The target is an HPt domain-containing protein from Bacteroidota.

Target sequence: MVDRNNFRETYQIFDQDVIIEIINIYIDEYPEKLEKLARNIQERDLKSLRFNVHNLKGVLSNFSAPEAFEMIRNFEKMVVDLLEGNIQDLDETVFENQLSEIKTAVIKVGEELKTIKQEMEKGEFNFHPNG

Starting nanobody binder, numbered sequentially along the chain: QVQLVESGGGLVQAGGSLRLSCAASGSTLSDSDLGWYRQAPGKERELVAAIIPLAGKTYYADSVKGRFTISRDNAKNTVYLQMNSLKPEDTAVYYCAAVIHELFKSYWGQGTQVTVSS

Structure prediction before any mutation:
């Protein structure tokens, strides 16, 4: 999920402590963000769903995970299309299936970031690779 | 086409002030990680200041803390570096950098020269 080379390139301009801090924010916060999406779907609260999926997309965009980002972007487009009347009806099963895929991807990004964080703490992940 | 253009460099006496600007086109900076770097002759490029929106924080090199302030004006799509109490050791080419998260890519400006005379 996480493109390690892109992550290294993106964050080579920042101190390691800063990068560890943003990783901790993601790991600490994503479970509640996923729970909010599930609740918004259960309650059919599309306005809150749009807000919370947009928020998750914004947070995830920081971590060089284009596949996971695209899943969330596509889900957001679907919610927006429903709210704007561009799509009249969607099967609740489609929402549930897409949320399940997003949960799996978000968790996997979290596990990969934990690994990167551990490597950084051991001096094994170099943001300024030798040429 | 994301472009970053620095301005505001020049010659200033020690103890003086300058304000650098970095205007972006082709993308908005509102959610971007933003940084100012500098490179003095014969030295490696070093981070001076950064804004990290996810962390809700600004960051500074120890050598500039209390003298330099990074800020952003979203309406003008511009990031600033206010440089006060300038010293000869601040003499360098200053570069603006931005990470555009949704493009998974970082961008650099061309640089602006700052020269602090003693």
């Amino acid at each position: 999920m996480v493109d390690r080379n892109n992550f290294r390139e993106t964050y080579q301009i920042f101190d390691q402590d800063v990068i560890i801090e943003i990783i901790n924010i993601y790991i600490d916060e994503y479970p509640e963000k996923l729970e909010k999406l599930a609740r918004n779907i259960q309650e059919r609260d599309l306005k809150s769903l749009r807000f919370n999926v947009h928020n998750l997309k914004g947070v995830l965009s920081n971590f060089s995970a284009p596949e996971a980002f695209e899943m969330i972007r596509n889900f957001e487009k679907m919610v927006v299309d429903l709210l704007e009347g561009n799509i009249q009806d969607l099967d609740e099963t489609v929402f549930e299936n897409q949320l399940s895929e997003i949960k799996t991807a978000v968790i996997k990004v979290g596990e990969e970031l934990k690994t990167i964080k551990q490597e950084m703490e051991k001096g094994e992940f170099n943001f300024h690779p030798n040429g | 086409q994301v472009q970053l253009v620095e301005s505001g460099g020049g010659l200033v006496q020690a103890g003086g002030s300058l304000r650098l600007s970095c205007a972006a086109s082709g993308s908005t900076l509102s959610d971007s990680d933003l940084g100012w770097y500098r490179q003095a002759p014969g030295k490696e490029r070093e981070l001076v200041a950064a804004i990290i929106p996810l962390a809700g924080k600004t960051y500074y090199a120890d050598s500039v803390k209390g003298r330099f302030t990074i800020s952003r004006d979203n309406a003008k799509n511009t990031v600033y570096l206010q440089m006060n109490s300038l010293k000869p050791e601040d003499t360098a080419v200053y570069y603006c950098a931005a990470v555009i998260h949704e493009l998974f890519k970082s961008y650099w400006g061309q640089g602006t020269q700052v020269t602090v005379s003693s």

All structures and binding effects here are a model's predictions, not measurements.

Q: How is predicted binding affected by D33Y+I52K+L54Q+E102M in the binder?

A: Very negatively, and no reliable pose emerges. In the starting design, I52 rests on target F14 and V18, and L54 on target I22, I25, V59, N62 and F63. Charged or polar replacements probably suit this largely hydrophobic surface poorly, though all four changes share the result.

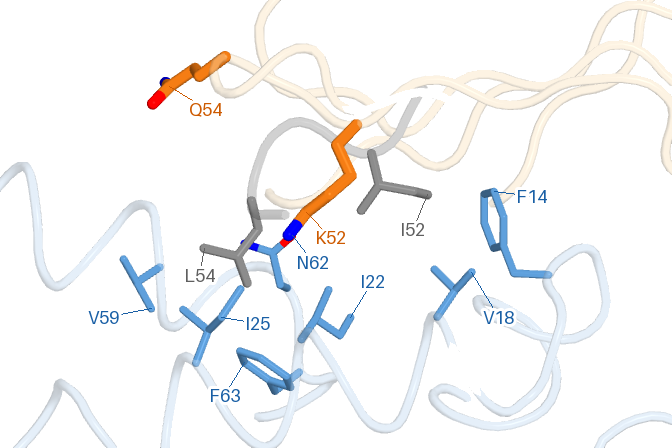
L54Q and I52K, overlaid on the earlier pose near target F14, V18, I22 and F63, with old side chains gray, new ones orange and target residues blue. Only one of the repeated predictions is pictured each time, with dashes for its possible hydrogen bonds; a bond that most other predictions lack is treated as absent in the text.

Q: Is predicted binding lower or higher after P53T+A55P+V99I?

A: Much lower. I99 extends valine's contact with target T10 to Y11, I13 and F14. In CDR2, however, P55 settles against target I25 while binder L54 shifts toward target G58, giving up its packing on I22, I25 and N62. Despite a new backbone hydrogen bond to N62, relocating the proline may distort this loop.

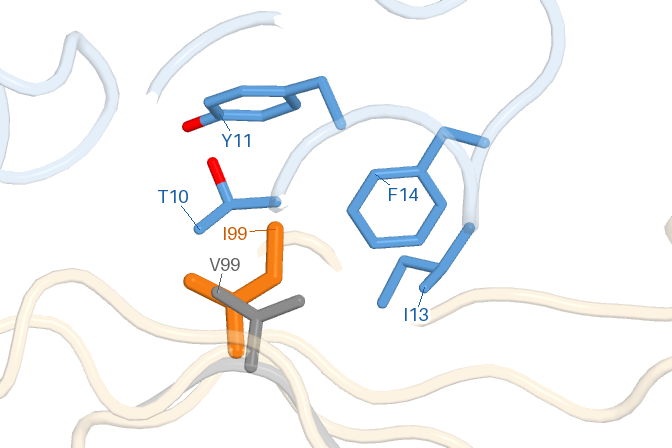
V99I beside target T10, Y11, I13 and F14.

Q: Should D33L+A55N+V99H+H101L be avoided?

A: Yes, predicted binding drops. L33 gains packing on target F14, N55 on I25, and H99 hydrogen-bonds to T10. But leucine cannot keep H101's hydrogen bond to target N62, and binder F104 and W108 lose touch with target A65 and I13, respectively. These losses may outweigh the gains.

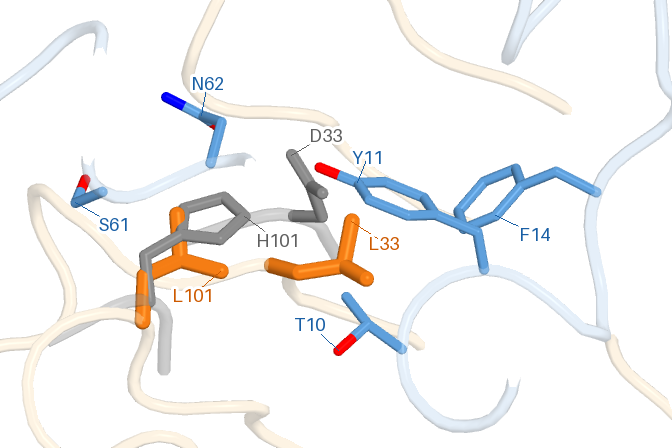
H101L and D33L with target F14, S61 and N62.

Q: In what direction, if any, would L54I+A55M+K57L+Y59R move predicted binding?

A: Downward. M55 takes over L54's patch on the target, leaving I54 against target G58 and V59. R59 likewise takes over K57's salt bridge to target E21. Much of the chemistry survives, so the contacts do not clearly explain the decline.

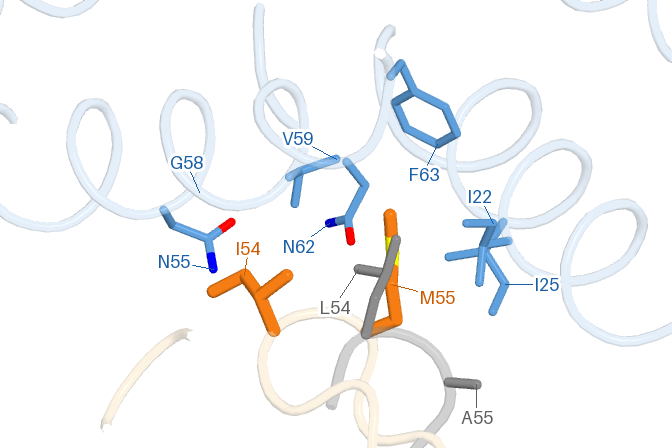
L54I and A55M among target I22, I25, G58, V59, N62 and F63.

Q: Evaluate the effect of S106L on predicted affinity.

A: Affinity is predicted to increase. The small CDR3 serine only grazes target E9, whereas leucine reaches target Q12 and I13. It probably helps by burying more of hydrophobic I13, which the binder's framework residues Y37 and W108 already touch. This variant becomes the current lead.

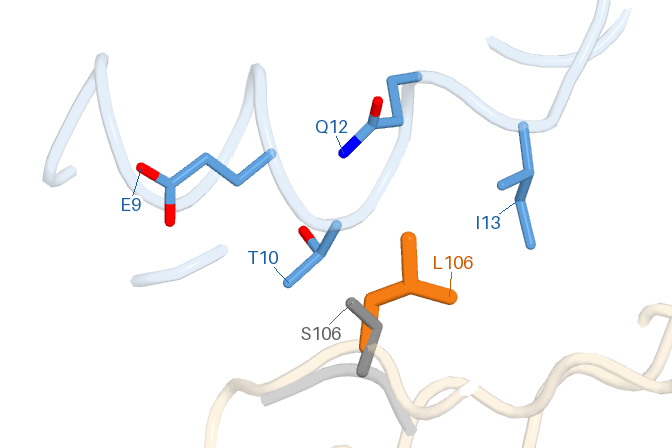
S106L beside target E9, T10, Q12 and I13.

Q: What does L54S+Y59D+F104M do to the current lead's predicted binding?

A: It weakens it greatly. S54 touches only target I22, abandoning leucine's broad patch, and D59 brings a negative charge close to target D15. M104 retains phenylalanine's contacts, so lost packing and charge repulsion are the likelier causes.

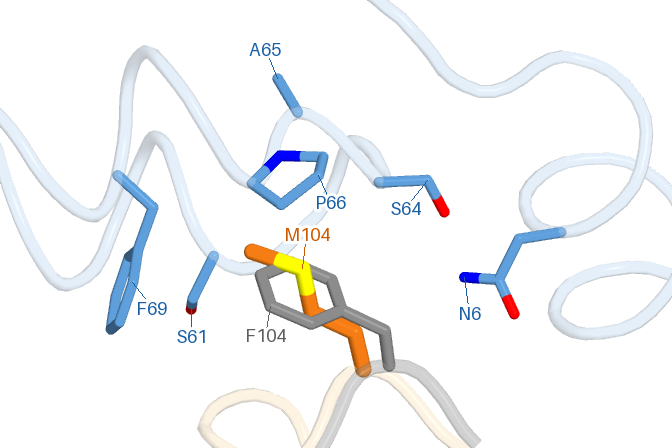
F104M with target N6, S64, A65, P66 and F69.

Q: Is predicted binding lower or higher with K57H+H101Q+F104Y+K105L?

A: Far lower, with no dependable pose. The replacements disturb K57's salt bridge to target E21, H101's hydrogen bond to target N62, and F104's seat on target S64, A65, P66 and F69. A mostly uncharged histidine is a poor substitute for lysine, but no single cause can be separated.

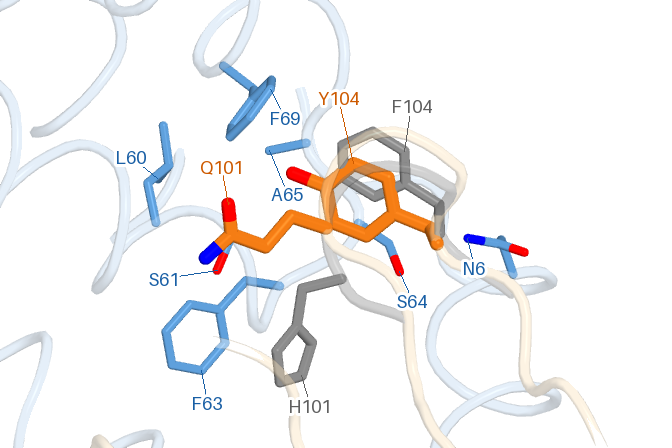
F104Y and H101Q near target N6, S61, S64, A65 and F69.

Q: Should A50T+I52V+V99I be avoided?

A: No, it boosts predicted binding and becomes the current lead. T50 keeps alanine's contact with target F14, and the smaller V52 holds F14 while releasing V18 and I22. I99 again spreads from target T10 onto Y11, I13 and F14, this time with the prolines left alone. Its extra methyl group plausibly fills that hydrophobic corner, although the credit belongs to the trio.

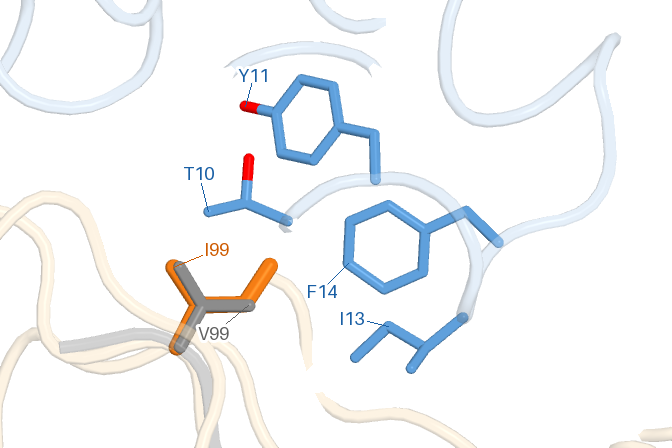
V99I against target T10, Y11, I13 and F14.

Q: Which way, if any, would L34V+A55V+G56R move predicted binding?

A: Neither way; it stays about level. V55 packs on target E21 and I22, where alanine offered little, but binder L54 lets go of I22, so the changes may cancel. Binder positions 34 and 56 have no lasting target contact before or after. The current lead stands.

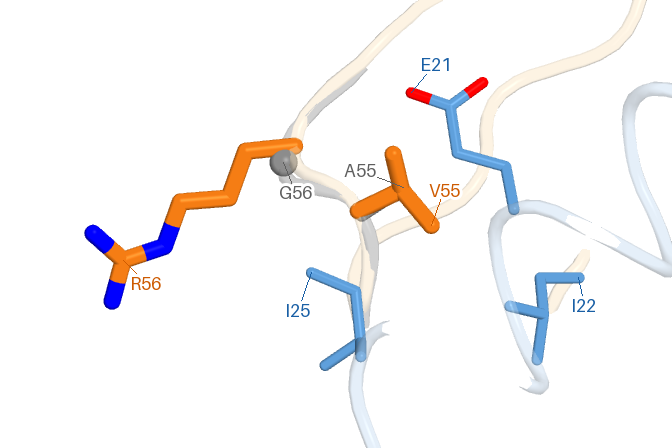
A55V and G56R near target E21, I22 and I25.

Q: Evaluate the effect of V52A+L54M+K57E+L106T on predicted affinity.

A: Predicted affinity falls sharply, and the pose becomes uncertain. E57 puts a negative charge where lysine paired with target E21, which would be expected to repel. A52 and T106 also offer less hydrophobic surface to target F14 and I13, respectively, while M54 alters a broadly packed leucine.

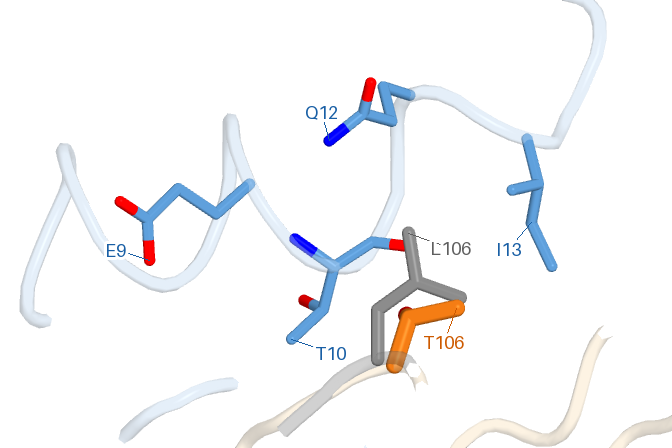
L106T, overlaid on the earlier pose, beside target E9, T10, Q12 and I13.

Q: How is predicted binding affected by L34V+T50A+A55P+G56R?

A: Very negatively. A50 still touches target F14, and L34V and G56R have already appeared in a neutral variant. As with the earlier A55P, proline meets target I25 while binder L54 slides toward target G58 and loses its packing on I22, I25 and N62. The repetition suggests that proline at 55 misplaces the loop.

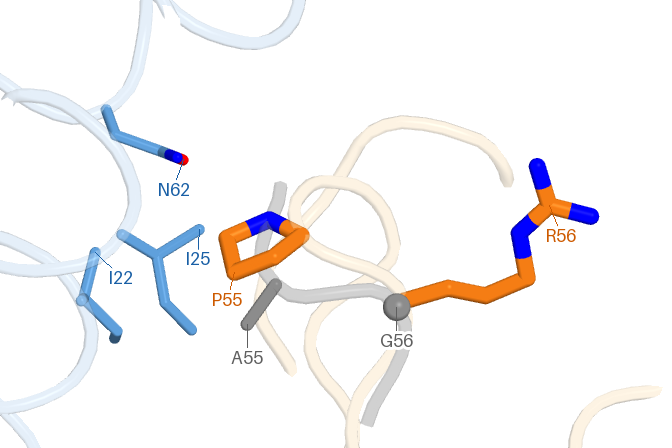
A55P and G56R near target I22, I25 and N62, with the old binder overlaid on the new pose.

Q: Does predicted binding end up lower or higher after K57Y+Y59W+F104R+K105V?

A: Much lower. Y57 touches target E21 without a salt bridge, and W59 loses tyrosine's hydrogen bond to it. R104 adds hydrogen bonds to target N6, S61, N62 and S64 but leaves A65, P66 and F69, while binder L54 loses target N62 and F63. The new polar bonds apparently cannot repay these losses.

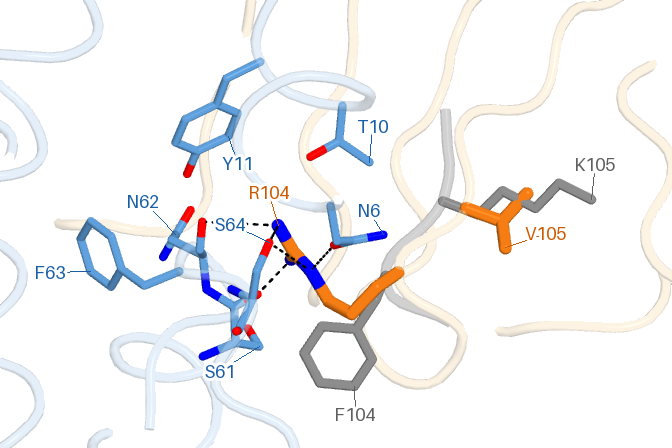
F104R and K105V with target N6, T10, S61, N62 and S64.

Q: Should K57T+E102Y+K105L be avoided?

A: Yes, predicted binding plunges and no trustworthy pose remains. Threonine is too short and lacks the charge to reproduce K57's pairing with target E21, a plausible cause. The variant also changes E102, which rests on target F69, and K105, which only brushes target T10.

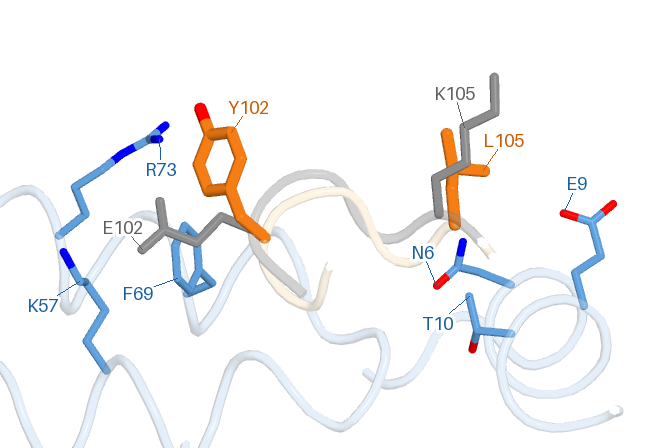
E102Y and K105L, overlaid on the earlier pose, near target N6, T10 and F69.

Q: In what direction, if any, would K105P move predicted binding?

A: Steeply downward, with no settled pose. The lysine hardly meets target T10, so lost contacts explain little. Proline restricts the backbone and removes its amide hydrogen, which may disrupt CDR3 between binder F104 and L106, both of which pack on the target.

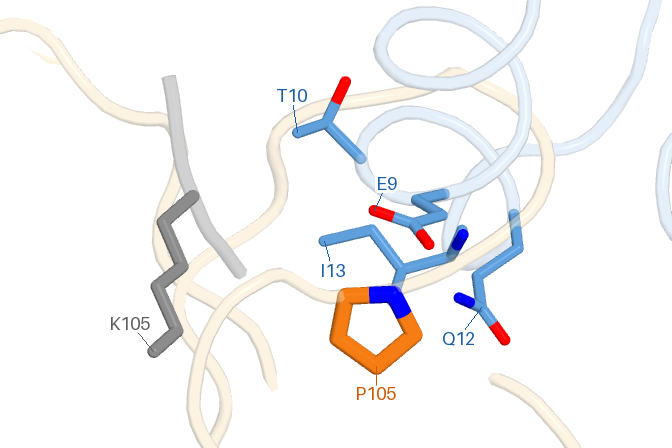
K105P, overlaid on the earlier pose, near target E9, T10, Q12 and I13.

Q: Evaluate the effect of V52G+L54I+A55G+L106F on predicted affinity.

A: Predicted affinity decreases greatly, without a credible pose. G52 removes the side chain that meets target F14, and two new glycines may loosen CDR2. I54 and F106 remain hydrophobic, but their shapes may fit less well than the leucines they replace.

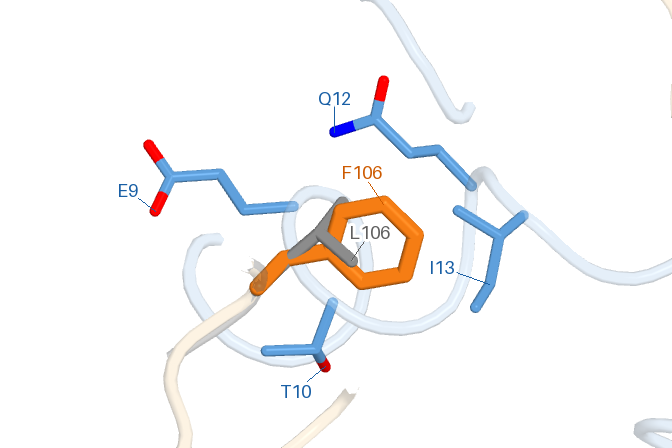
L106F, overlaid on the earlier pose, beside target E9, T10, Q12 and I13.

Q: How is predicted binding affected by S32A+P53V+A55V+G56R?

A: Positively, making this the current lead. V55 packs on target E21, I22 and I25, and binder V52 regains target V18. Binder L54 releases target I22, and K57 loses packing on E21 but keeps the salt bridge. A55V and G56R also appeared in the neutral variant with L34V, so the difference lies at binder positions 32, 34 or 53. None steadily touches the target, suggesting an indirect effect on loop shape.

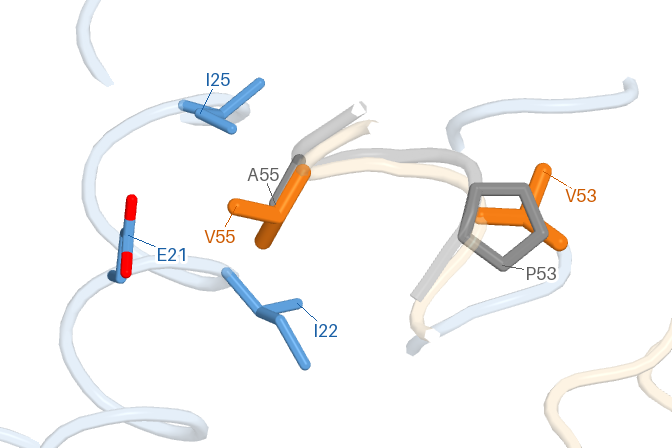
A55V and P53V near target E21, I22 and I25.

This last variant is the best overall and is predicted to bind far better than the start, with a confidently modelled interface. It carries S32A+A50T+I52V+P53V+A55V+G56R+V99I+S106L.

Final sequence: QVQLVESGGGLVQAGGSLRLSCAASGSTLSDADLGWYRQAPGKERELVATIVVLVRKTYYADSVKGRFTISRDNAKNTVYLQMNSLKPEDTAVYYCAAIIHELFKLYWGQGTQVTVSS

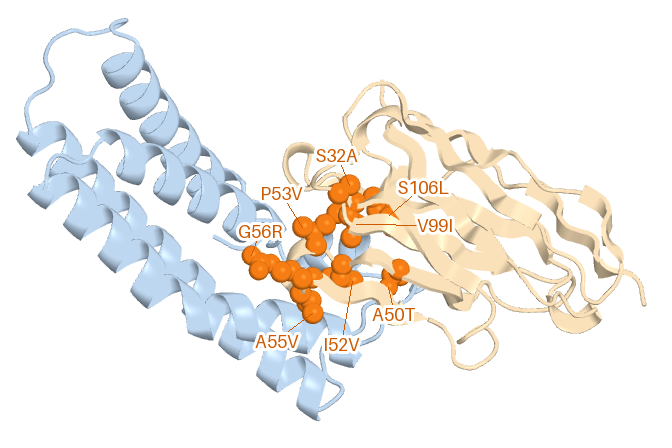
The final complex, with the target pale blue, the binder pale orange and side chains that differ from the start as orange spheres.

For this target, the predictions favor well-fitted hydrophobic side chains on three patches. Binder I99 and L106, with T50, V52, Y37 and W108, cover the region around target I13 and F14. Binder L54 and V55 cover target I22, I25, V59 and F63, and binder F104 sits on target A65, P66 and F69. They also favor keeping the polar partners: binder K57 and Y59 for target E21, and binder H101 for target N62.

They disfavor proline at binder 55 or 105, polar side chains at 54, acids at 57 or 59, and trading the packing at 104 for hydrogen bonds. Only S106L and K105P are tested alone, so the other preferences are inferred from combinations.